User: The target is archease from Chloroflexota, possibly just one domain of it, and the binder is a 75-residue helical minibinder.

Target sequence: MVGVVAVLTSSVQADRAASRQTGGGTVPETTRTQESGYEILEHTADIGVAAWGPTPADAFAAAARGMFAIMLGSDPQGWRGNGRPATIEVEVTGEDWPALLVNWLSELLFHFEVDWFVPLSYEFHECAPPRCQARVTGRHLERLDDVCGVGIKAVTYHQIAVQVGETRTDVRVIFDI

Starting binder: MTPQERLDIMLDLMYEPREPGDEEFFAVKREAAREAMNLRAAGASDEEIRAQYFRRLRDLASTPEMRAAYERKQQ

In silico complex, binder last:
């Protein structure tokens, strides 16, 4: 299994197009405070995601993007032409940041397992304990031949981390596969 | 192809057993997903569907960490 590093989101303006894509590699510290991204963690028998962004919502979205990259075998944006478009409302609760993150990812996993829903974009209304609520736009997959990732049994609390700073949030989550 | 058939194919492609017990766990996941689709067709609320789905998985969780994650979904 090969580790994957992706930094795929960037901010506003005309510059967003120029910084949409990077080759897998370490992002300089100063650009991390203005970008979101994820890194797939494959050091042990488990697999996980380290994700970040300017806000908790951005980091939660990046963590979800990484989780789906694991399951699909490639970044979810490459799947935007598959299946039927859909928008769903996702709301979860959690008494602290770890619970909120686990419940956020577990809810999206549920929609994938039942409906083959793959998120592509997120509009958060709220993302801080005790509640996380977003409008999630994506696709219900119809062509399954290209799915080549790893199935996730559960989102776990193992080594879970949520660090909320004023200009950056970092999260880490490990999946049972 | 029906929604249930697509679900079964997706789960078969994604969830290959790697350890003892995985086959039973994935069989229960497939059953729970099918139950969720049937409840939706019968008009159950999303809340009822989620509660039943995660209860099923919690009851068969094989590790304390997995069980704890599913238990928090009920709160």
């Amino acid at each position: 299994m090969v580790g994957v590093v992706a930094v795929l989101t960037s901010s506003v303006q005309a510059d967003r197009a120029a910084s949409r894509q990077t080759g897998g590699g370490t992002v300089p510290e100063t650009t991390r405070t203005q970008e979101s991204g994820y890194e797939i963690l494959e050091h042990t028998a488990d697999i996980g995601v380290a994700a970040w962004g300017p806000t908790p919502a951005d980091a939660f979205a990046a963590a979800a993007r990484g989780m789906f990259a694991i399951m699909l075998g490639s970044d979810p944006q490459g799947w935007r032409g598959n299946g039927r478009p859909a928008t769903i409302e996702v709301e979860v609760t959690g008494e602290d940041w770890p619970a909120l993150l686990v419940n956020w990812l577990s809810e999206l996993l549920f929609h994938f397992e039942v409906d083959w829903f793959v998120p592509l974009s997120y509009e958060f209304h709220e993302c801080a304990p005790p509640r996380c609520q977003a409008r999630v736009t994506g696709r219900h997959l119809e062509r399954l031949d290209d799915v080549c990732g790893v199935g996730i049994k559960a989102v776990t609390y193992h080594q879970i981390a949520v660090q909320v700073g004023e200009t950056r949030t970092d999260v880490r989550v490990i999946f049972d596969i | 192809m029906t929604p249930q058939e697509r679900l079964d194919i997706m789960l078969d492609l994604m969830y290959e057993p790697r350890e003892p017990g995985d086959e039973e766990f994935f069989a229960v996941k497939r059953e729970a997903a099918r139950e969720a689709m049937n409840l939706r067709a019968a008009g159950a609320s999303d809340e009822e569907i989620r509660a039943q789905y995660f209860r099923r998985l919690r009851d068969l969780a094989s590790t304390p960490e997995m069980r704890a994650a599913y238990e928090r979904k009920q709160q």

What is the site like?

Model: A target helix presents Glu107, Phe110, Phe112, Glu113, Val114 and Asp115, followed by Trp116. Nearby lie Met71 and the stretch from Leu144 to Lys153. Residues numbered above 75 belong to the target, as does Met71; all mutations are on the binder. Every structure and every effect on binding here is computed, not measured.

User: The first trial is L13N+K29L+Y53M. Leu13 rests on target Leu144. Lys29 forms a salt bridge with Glu113 and hydrogen-bonds to the backbone of Ile152 and Lys153. Tyr53 lies against Phe110 and hydrogen-bonds to Glu113. What happens?

Model: The combination is predicted to diminish binding sharply, and no reliable pose emerges. Losing both polar links to Glu113 is a plausible cause, though the mutations cannot be judged separately.

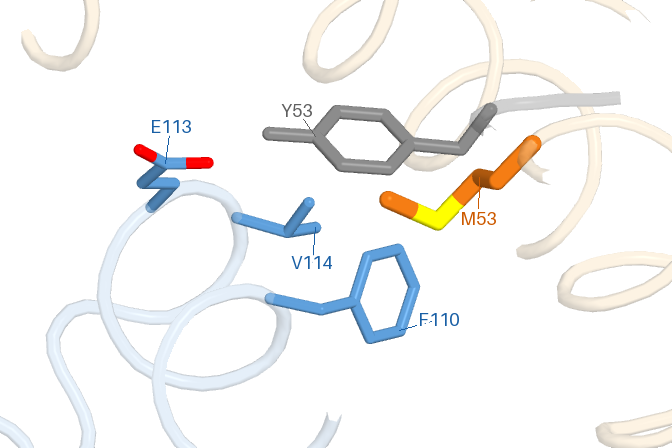
Y53M, laid onto the earlier pose near target Phe110, Glu113 and Val114, with the old side chain gray, the new one orange and target residues blue. Here and below, any dashes link polar atoms that lie close in one sampled model; the text counts only contacts that most of the models share.

User: Next is D22Y+M66I+K73Y. Asp22 in helix 2 pairs with target Lys153. In helix 4, Met66 grazes Ala154 and Asp176, and Lys73 has no stable contact.

Model: This variant underperforms in silico, and its placement is uncertain. Tyrosine cannot replace the charge of Asp22, which may contribute.

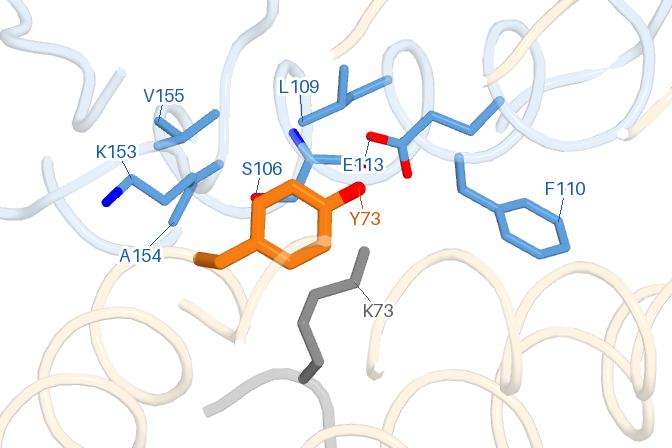
K73Y, laid onto the earlier pose near target Ser106, Phe110, Glu113 and Lys153.

User: What about E65I? Glu65, in helix 4, only brushes target Thr156.

Model: It is predicted to be neutral. Ile65 makes no lasting contact, so little seems to be gained or lost. The starting design remains the baseline.

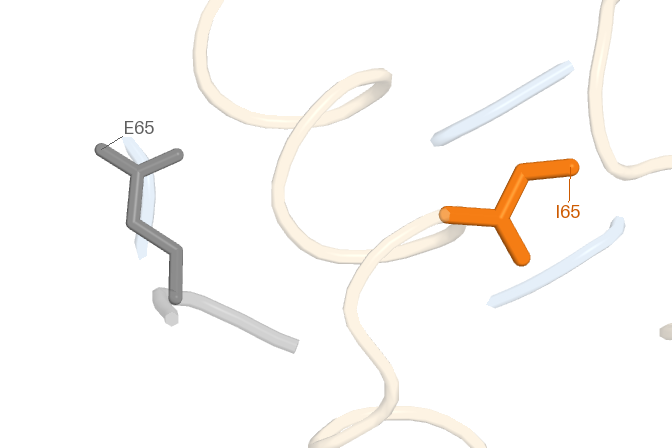
E65I, with the old binder laid onto the new pose and no target residue close enough to draw.

User: And M14E? Met14, in helix 1, nestles against target Met71, Phe112, Val147 and Gly151, with a backbone hydrogen bond to Gly151.

Model: It is inferior by the score, with no dependable pose. Burying a carboxylate among these nonpolar groups would probably cost its hydration and offer little in return.

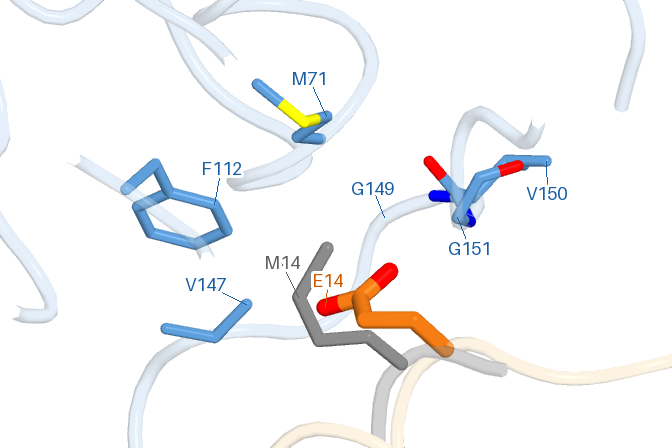
M14E beside target Met71, Phe112, Val147 and Gly151.

User: How does A33I fare? Ala33, in helix 2, hardly reaches target Glu113.

Model: It is predicted to boost binding and becomes the baseline. Ile33 packs against Glu113 and Val114, although Arg50 loses contact with Phe110. The larger, branched side chain probably fills space that alanine leaves empty.

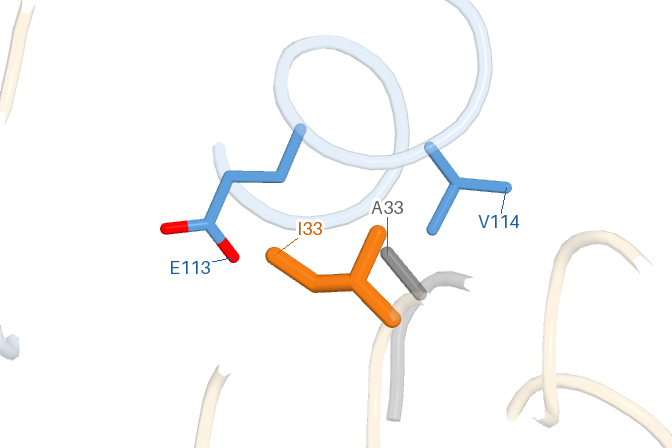
A33I beside target Glu113 and Val114.

User: On that baseline comes K29E. Lys29 still engages target Glu113 and the backbone of Ile152 and Lys153.

Model: K29E is predicted to be strongly deleterious, and the complex cannot be modelled confidently. Lysine offers a positive charge to Glu113 and hydrogen-bond donors to backbone carbonyls. Glutamate offers neither and would likely repel Glu113.

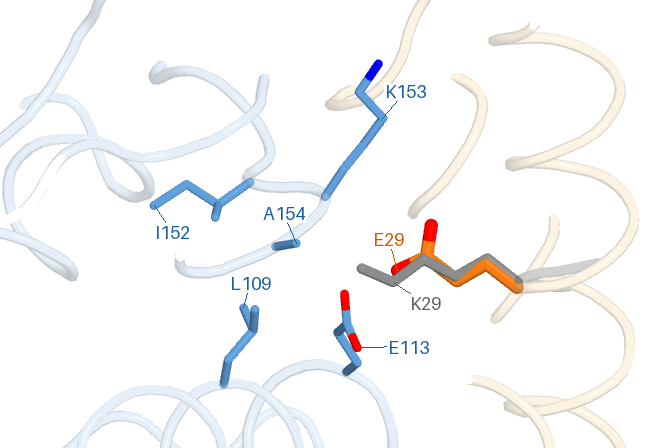
K29E beside target Glu113, Ile152 and Lys153.

User: What does L13M+F26M+M37F do? Leu13 touches target Leu144, while in helix 2 Phe26 leans on Lys153 and Met37 on Val114.

Model: It underperforms the baseline in silico. Met26 keeps the Lys153 contact, but Met13 only skims Leu144 and Val147, and Phe37 scarcely meets Val114. Despite some added packing elsewhere, Lys29 loses its bond to Ile152 and Ile33 leaves Val114. A looser overall fit may be responsible.

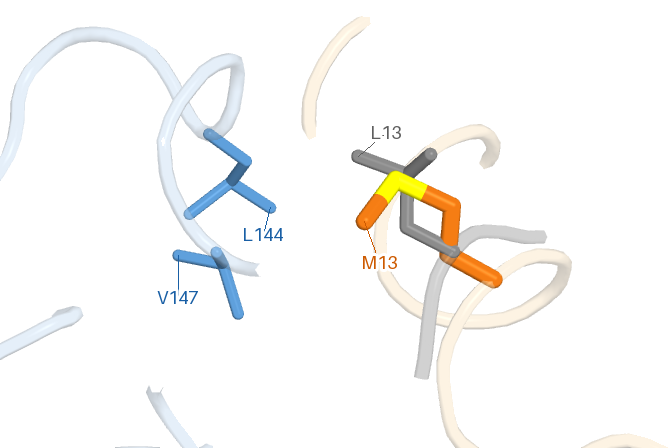
L13M beside target Leu144 and Val147.

User: Now F25H+K29P+R40Q, all in helix 2. Phe25 lies against target Lys153, Lys29 links Glu113 to the target backbone, and Arg40 pairs with Asp115.

Model: By the score this is far inferior, and no trustworthy pose results. It removes the charges facing Glu113 and Asp115, and proline may also distort the helix. Any of these could contribute.

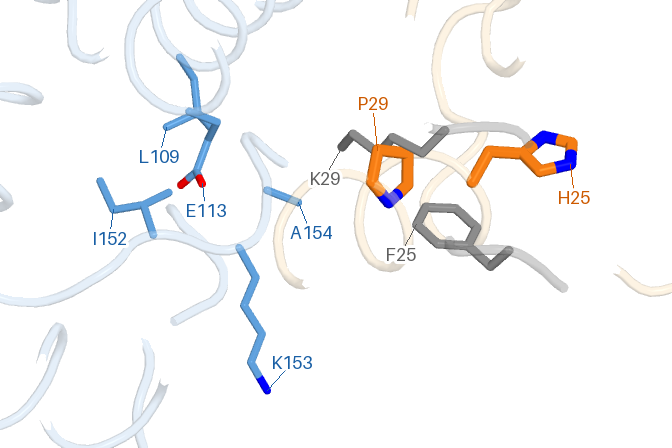
K29P and F25H near target Glu113, Ile152 and Lys153.

User: What about K73W? In the current baseline, Lys73 forms a salt bridge with target Asp176.

Model: Predicted binding is essentially unchanged, so it is not kept. Trp73 settles against Asn103, Ser106 and Glu107, while Phe54 loses Ser106 and Ile33 loses Val114. The gains may simply offset the losses.

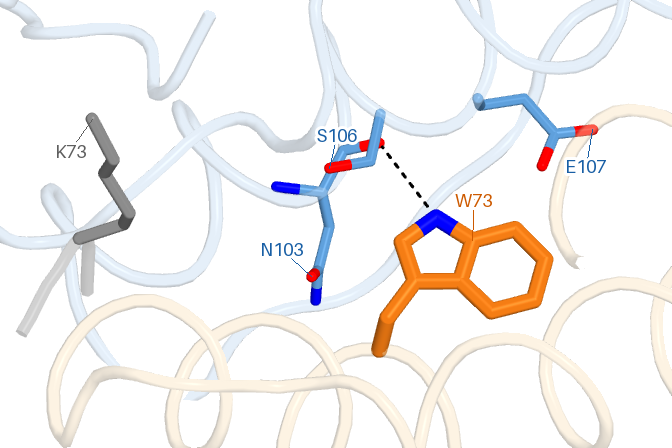
K73W near target Asn103, Ser106 and Glu107, with the old binder laid onto the new pose.

User: Next is R6G. Arg6, in helix 1, rests against target Trp116.

Model: The predicted effect is neutral, and the baseline stands. Gly6 only grazes Trp116 and Leu144; Arg50 regains Phe110 and Ile33 loses Val114. The arginine side chain appears dispensable in this variant.

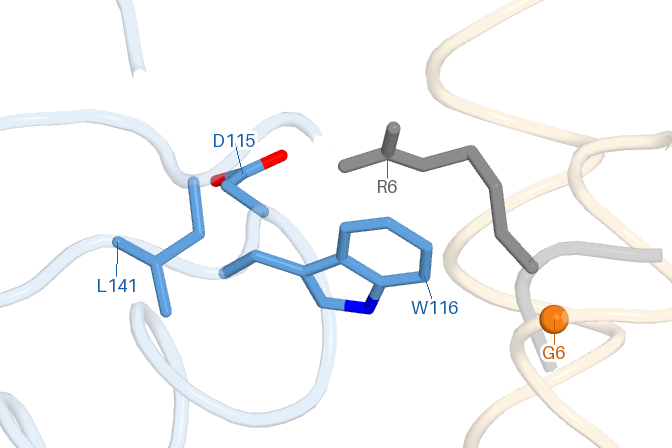
R6G near target Asp115, Trp116 and Leu141.

User: And F25W+Y53I+K73A? Phe25 contacts target Lys153, Tyr53 in helix 3 contacts Phe110 and Glu113, and Lys73 pairs with Asp176.

Model: This set underperforms badly in silico, and the pose shifts. Trp25 and Ile53 still pack on Lys153 and Phe110, but isoleucine cannot hydrogen-bond to Glu113, and Ala73 has no steady partner. Lys29 loses its bond to Ile152, and binder Asp46 moves near the like-charged Glu107. Disrupted polar contacts are a likely cause, though no single mutation is isolated.

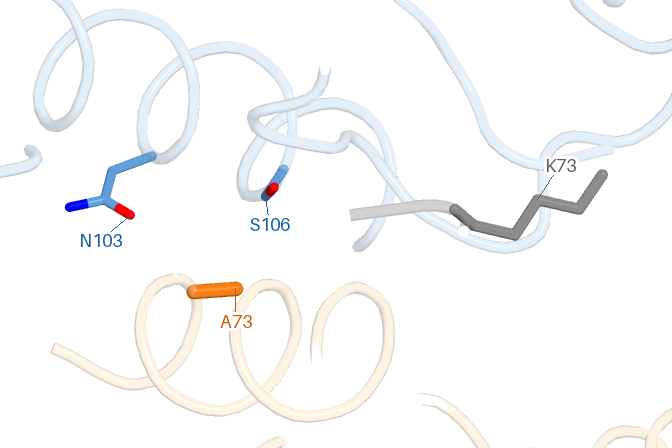
K73A near target Asn103 and Ser106, with the old binder laid onto the new pose.

User: How about F26Y+A36Y+R40A? In helix 2, Phe26 touches target Lys153, Ala36 touches Val114, and Arg40 pairs with Asp115.

Model: Together they are predicted to diminish binding. Tyr26 stays on Lys153, Tyr36 meets Phe110 instead of Val114, and Ala40 gives up the salt bridge. Helix 1 gains contacts, but Ile49 loses Phe110, Ile33 loses Glu113 and Lys29 loses Ile152. Crowding by Tyr36 and the missing charge are both possible reasons.

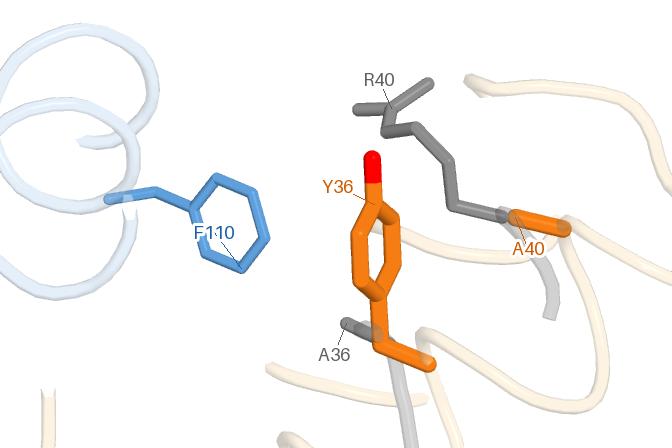
R40A and A36Y near target Phe110, with the old binder laid onto the new pose.

User: What does R6S do to the position where Arg6 meets target Trp116?

Model: It is predicted to be deleterious. Ser6 still contacts Trp116, and the changes elsewhere match those of R6G. The contacts do not explain why serine fares worse than glycine.

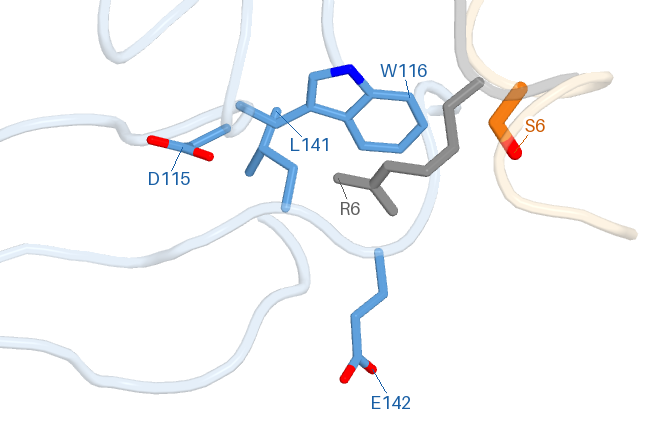
R6S near target Asp115, Trp116, Leu141 and Glu142.

User: Then Y53R. Tyr53 has its ring against target Phe110 and its hydroxyl bonded to Glu113.

Model: It is far inferior by the score, with no convincing pose. Arginine could in principle pair with Glu113, yet charge does not appear to be enough. The methionine and isoleucine variants also fare poorly, albeit alongside other mutations, suggesting that this spot suits a rigid ring carrying a hydrogen-bond donor.

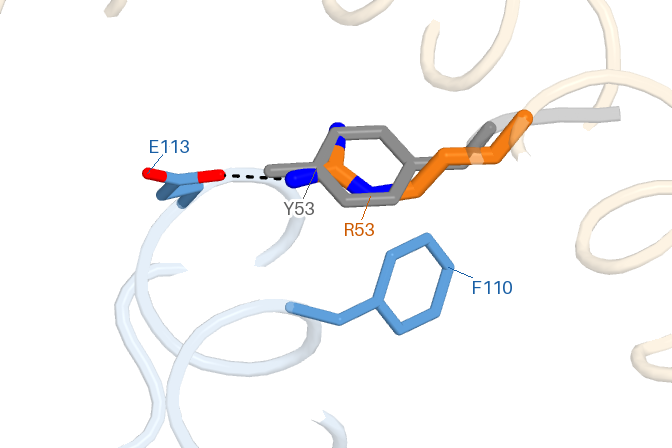
Y53R beside target Phe110 and Glu113.

User: What about M1Y+M37A+D46E? Met37 touches target Val114, whereas Met1 at the chain's start and Asp46 in helix 3 have no stable contacts.

Model: The set performs about like the baseline in silico and is not carried forward. Tyr1 and Ala37 have no lasting partners, Glu46 brushes Phe110 and His111, and binder Arg72 gains a salt bridge with Asp96. The Met37 contact seems either minor or compensated.

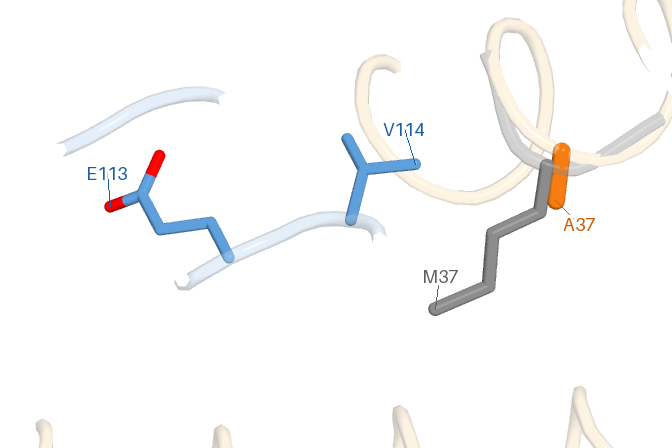
M37A near target Glu113 and Val114.

User: And M14L+F26L+Q74F? Met14 sits against target Met71, Phe112, Val147 and Gly151, Phe26 leans on Lys153, and Gln74 in helix 4 just reaches Tyr157.

Model: This combination is predicted to boost binding greatly and becomes the baseline. Leu14 packs against Phe112, Val147 and Val150 and keeps the backbone bond to Gly151. Leu26 stays on Lys153, while Phe74 has no steady contact. Tyr15 gains Lys153 and Met66 gains Val102 and Val155, though Ile33 loses Val114. Leucine may fit the nonpolar hollow well, and helix 4 may sit more snugly, but the credit belongs to the set.

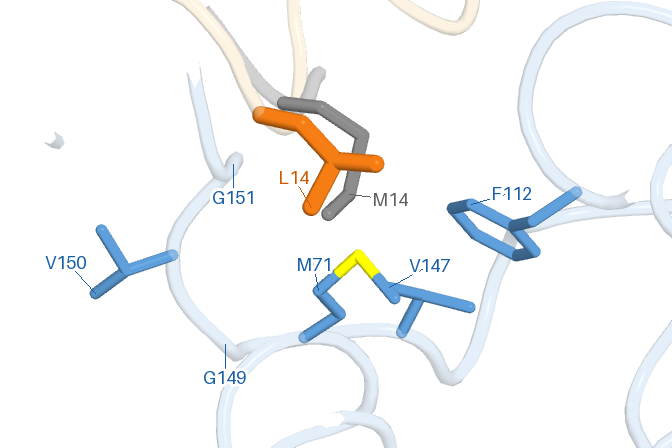
M14L beside target Phe112, Val147, Val150 and Gly151.

User: Which design is best overall?

Model: The one carrying M14L+F26L+A33I+Q74F. It far outperforms the starting design in silico, and its interface is predicted with confidence.

Final binder: MTPQERLDIMLDLLYEPREPGDEEFLAVKREAIREAMNLRAAGASDEEIRAQYFRRLRDLASTPEMRAAYERKFQ

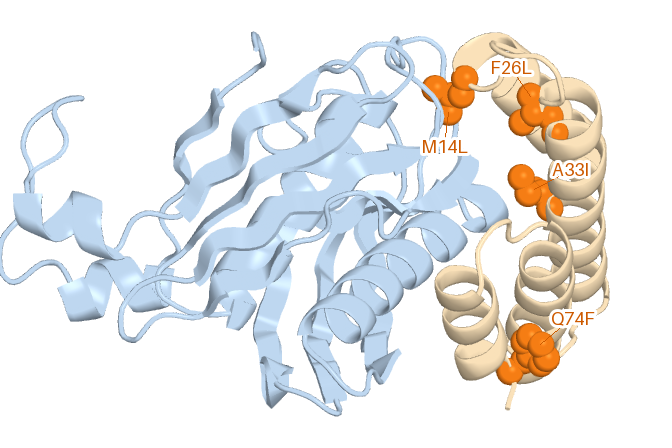
The whole final complex, with the target pale blue, the binder pale orange and side chains that differ from the start as orange spheres.

User: So what does this target want from a binder?

Model: The predictions favor polar partners around target Glu113, surrounded by close nonpolar packing. The clearest cases are Lys29, which links Glu113 to the backbone of Ile152 and Lys153, and Tyr53, which covers Phe110 while bonding to Glu113. Position 14 suits a nonpolar side chain such as leucine against Phe112 and Val147, and position 33 does better with isoleucine than alanine.

The best model also keeps Tyr15 bonded to Glu113, Leu13 on Leu144, and Phe25 and Leu26 along Lys153. Salt bridges join Asp22 to Lys153, Arg40 to Asp115 and Arg50 to Glu107. None of these positions is tested alone, so their importance is less certain.

Positions 65 and 73 tolerate the single mutations tried, without predicted gain, and position 6 accepts glycine but not serine. The predictions argue against an acidic residue at 14 or 29, and against giving up Lys29 or Tyr53, since every variant that replaces either is predicted to bind far more weakly.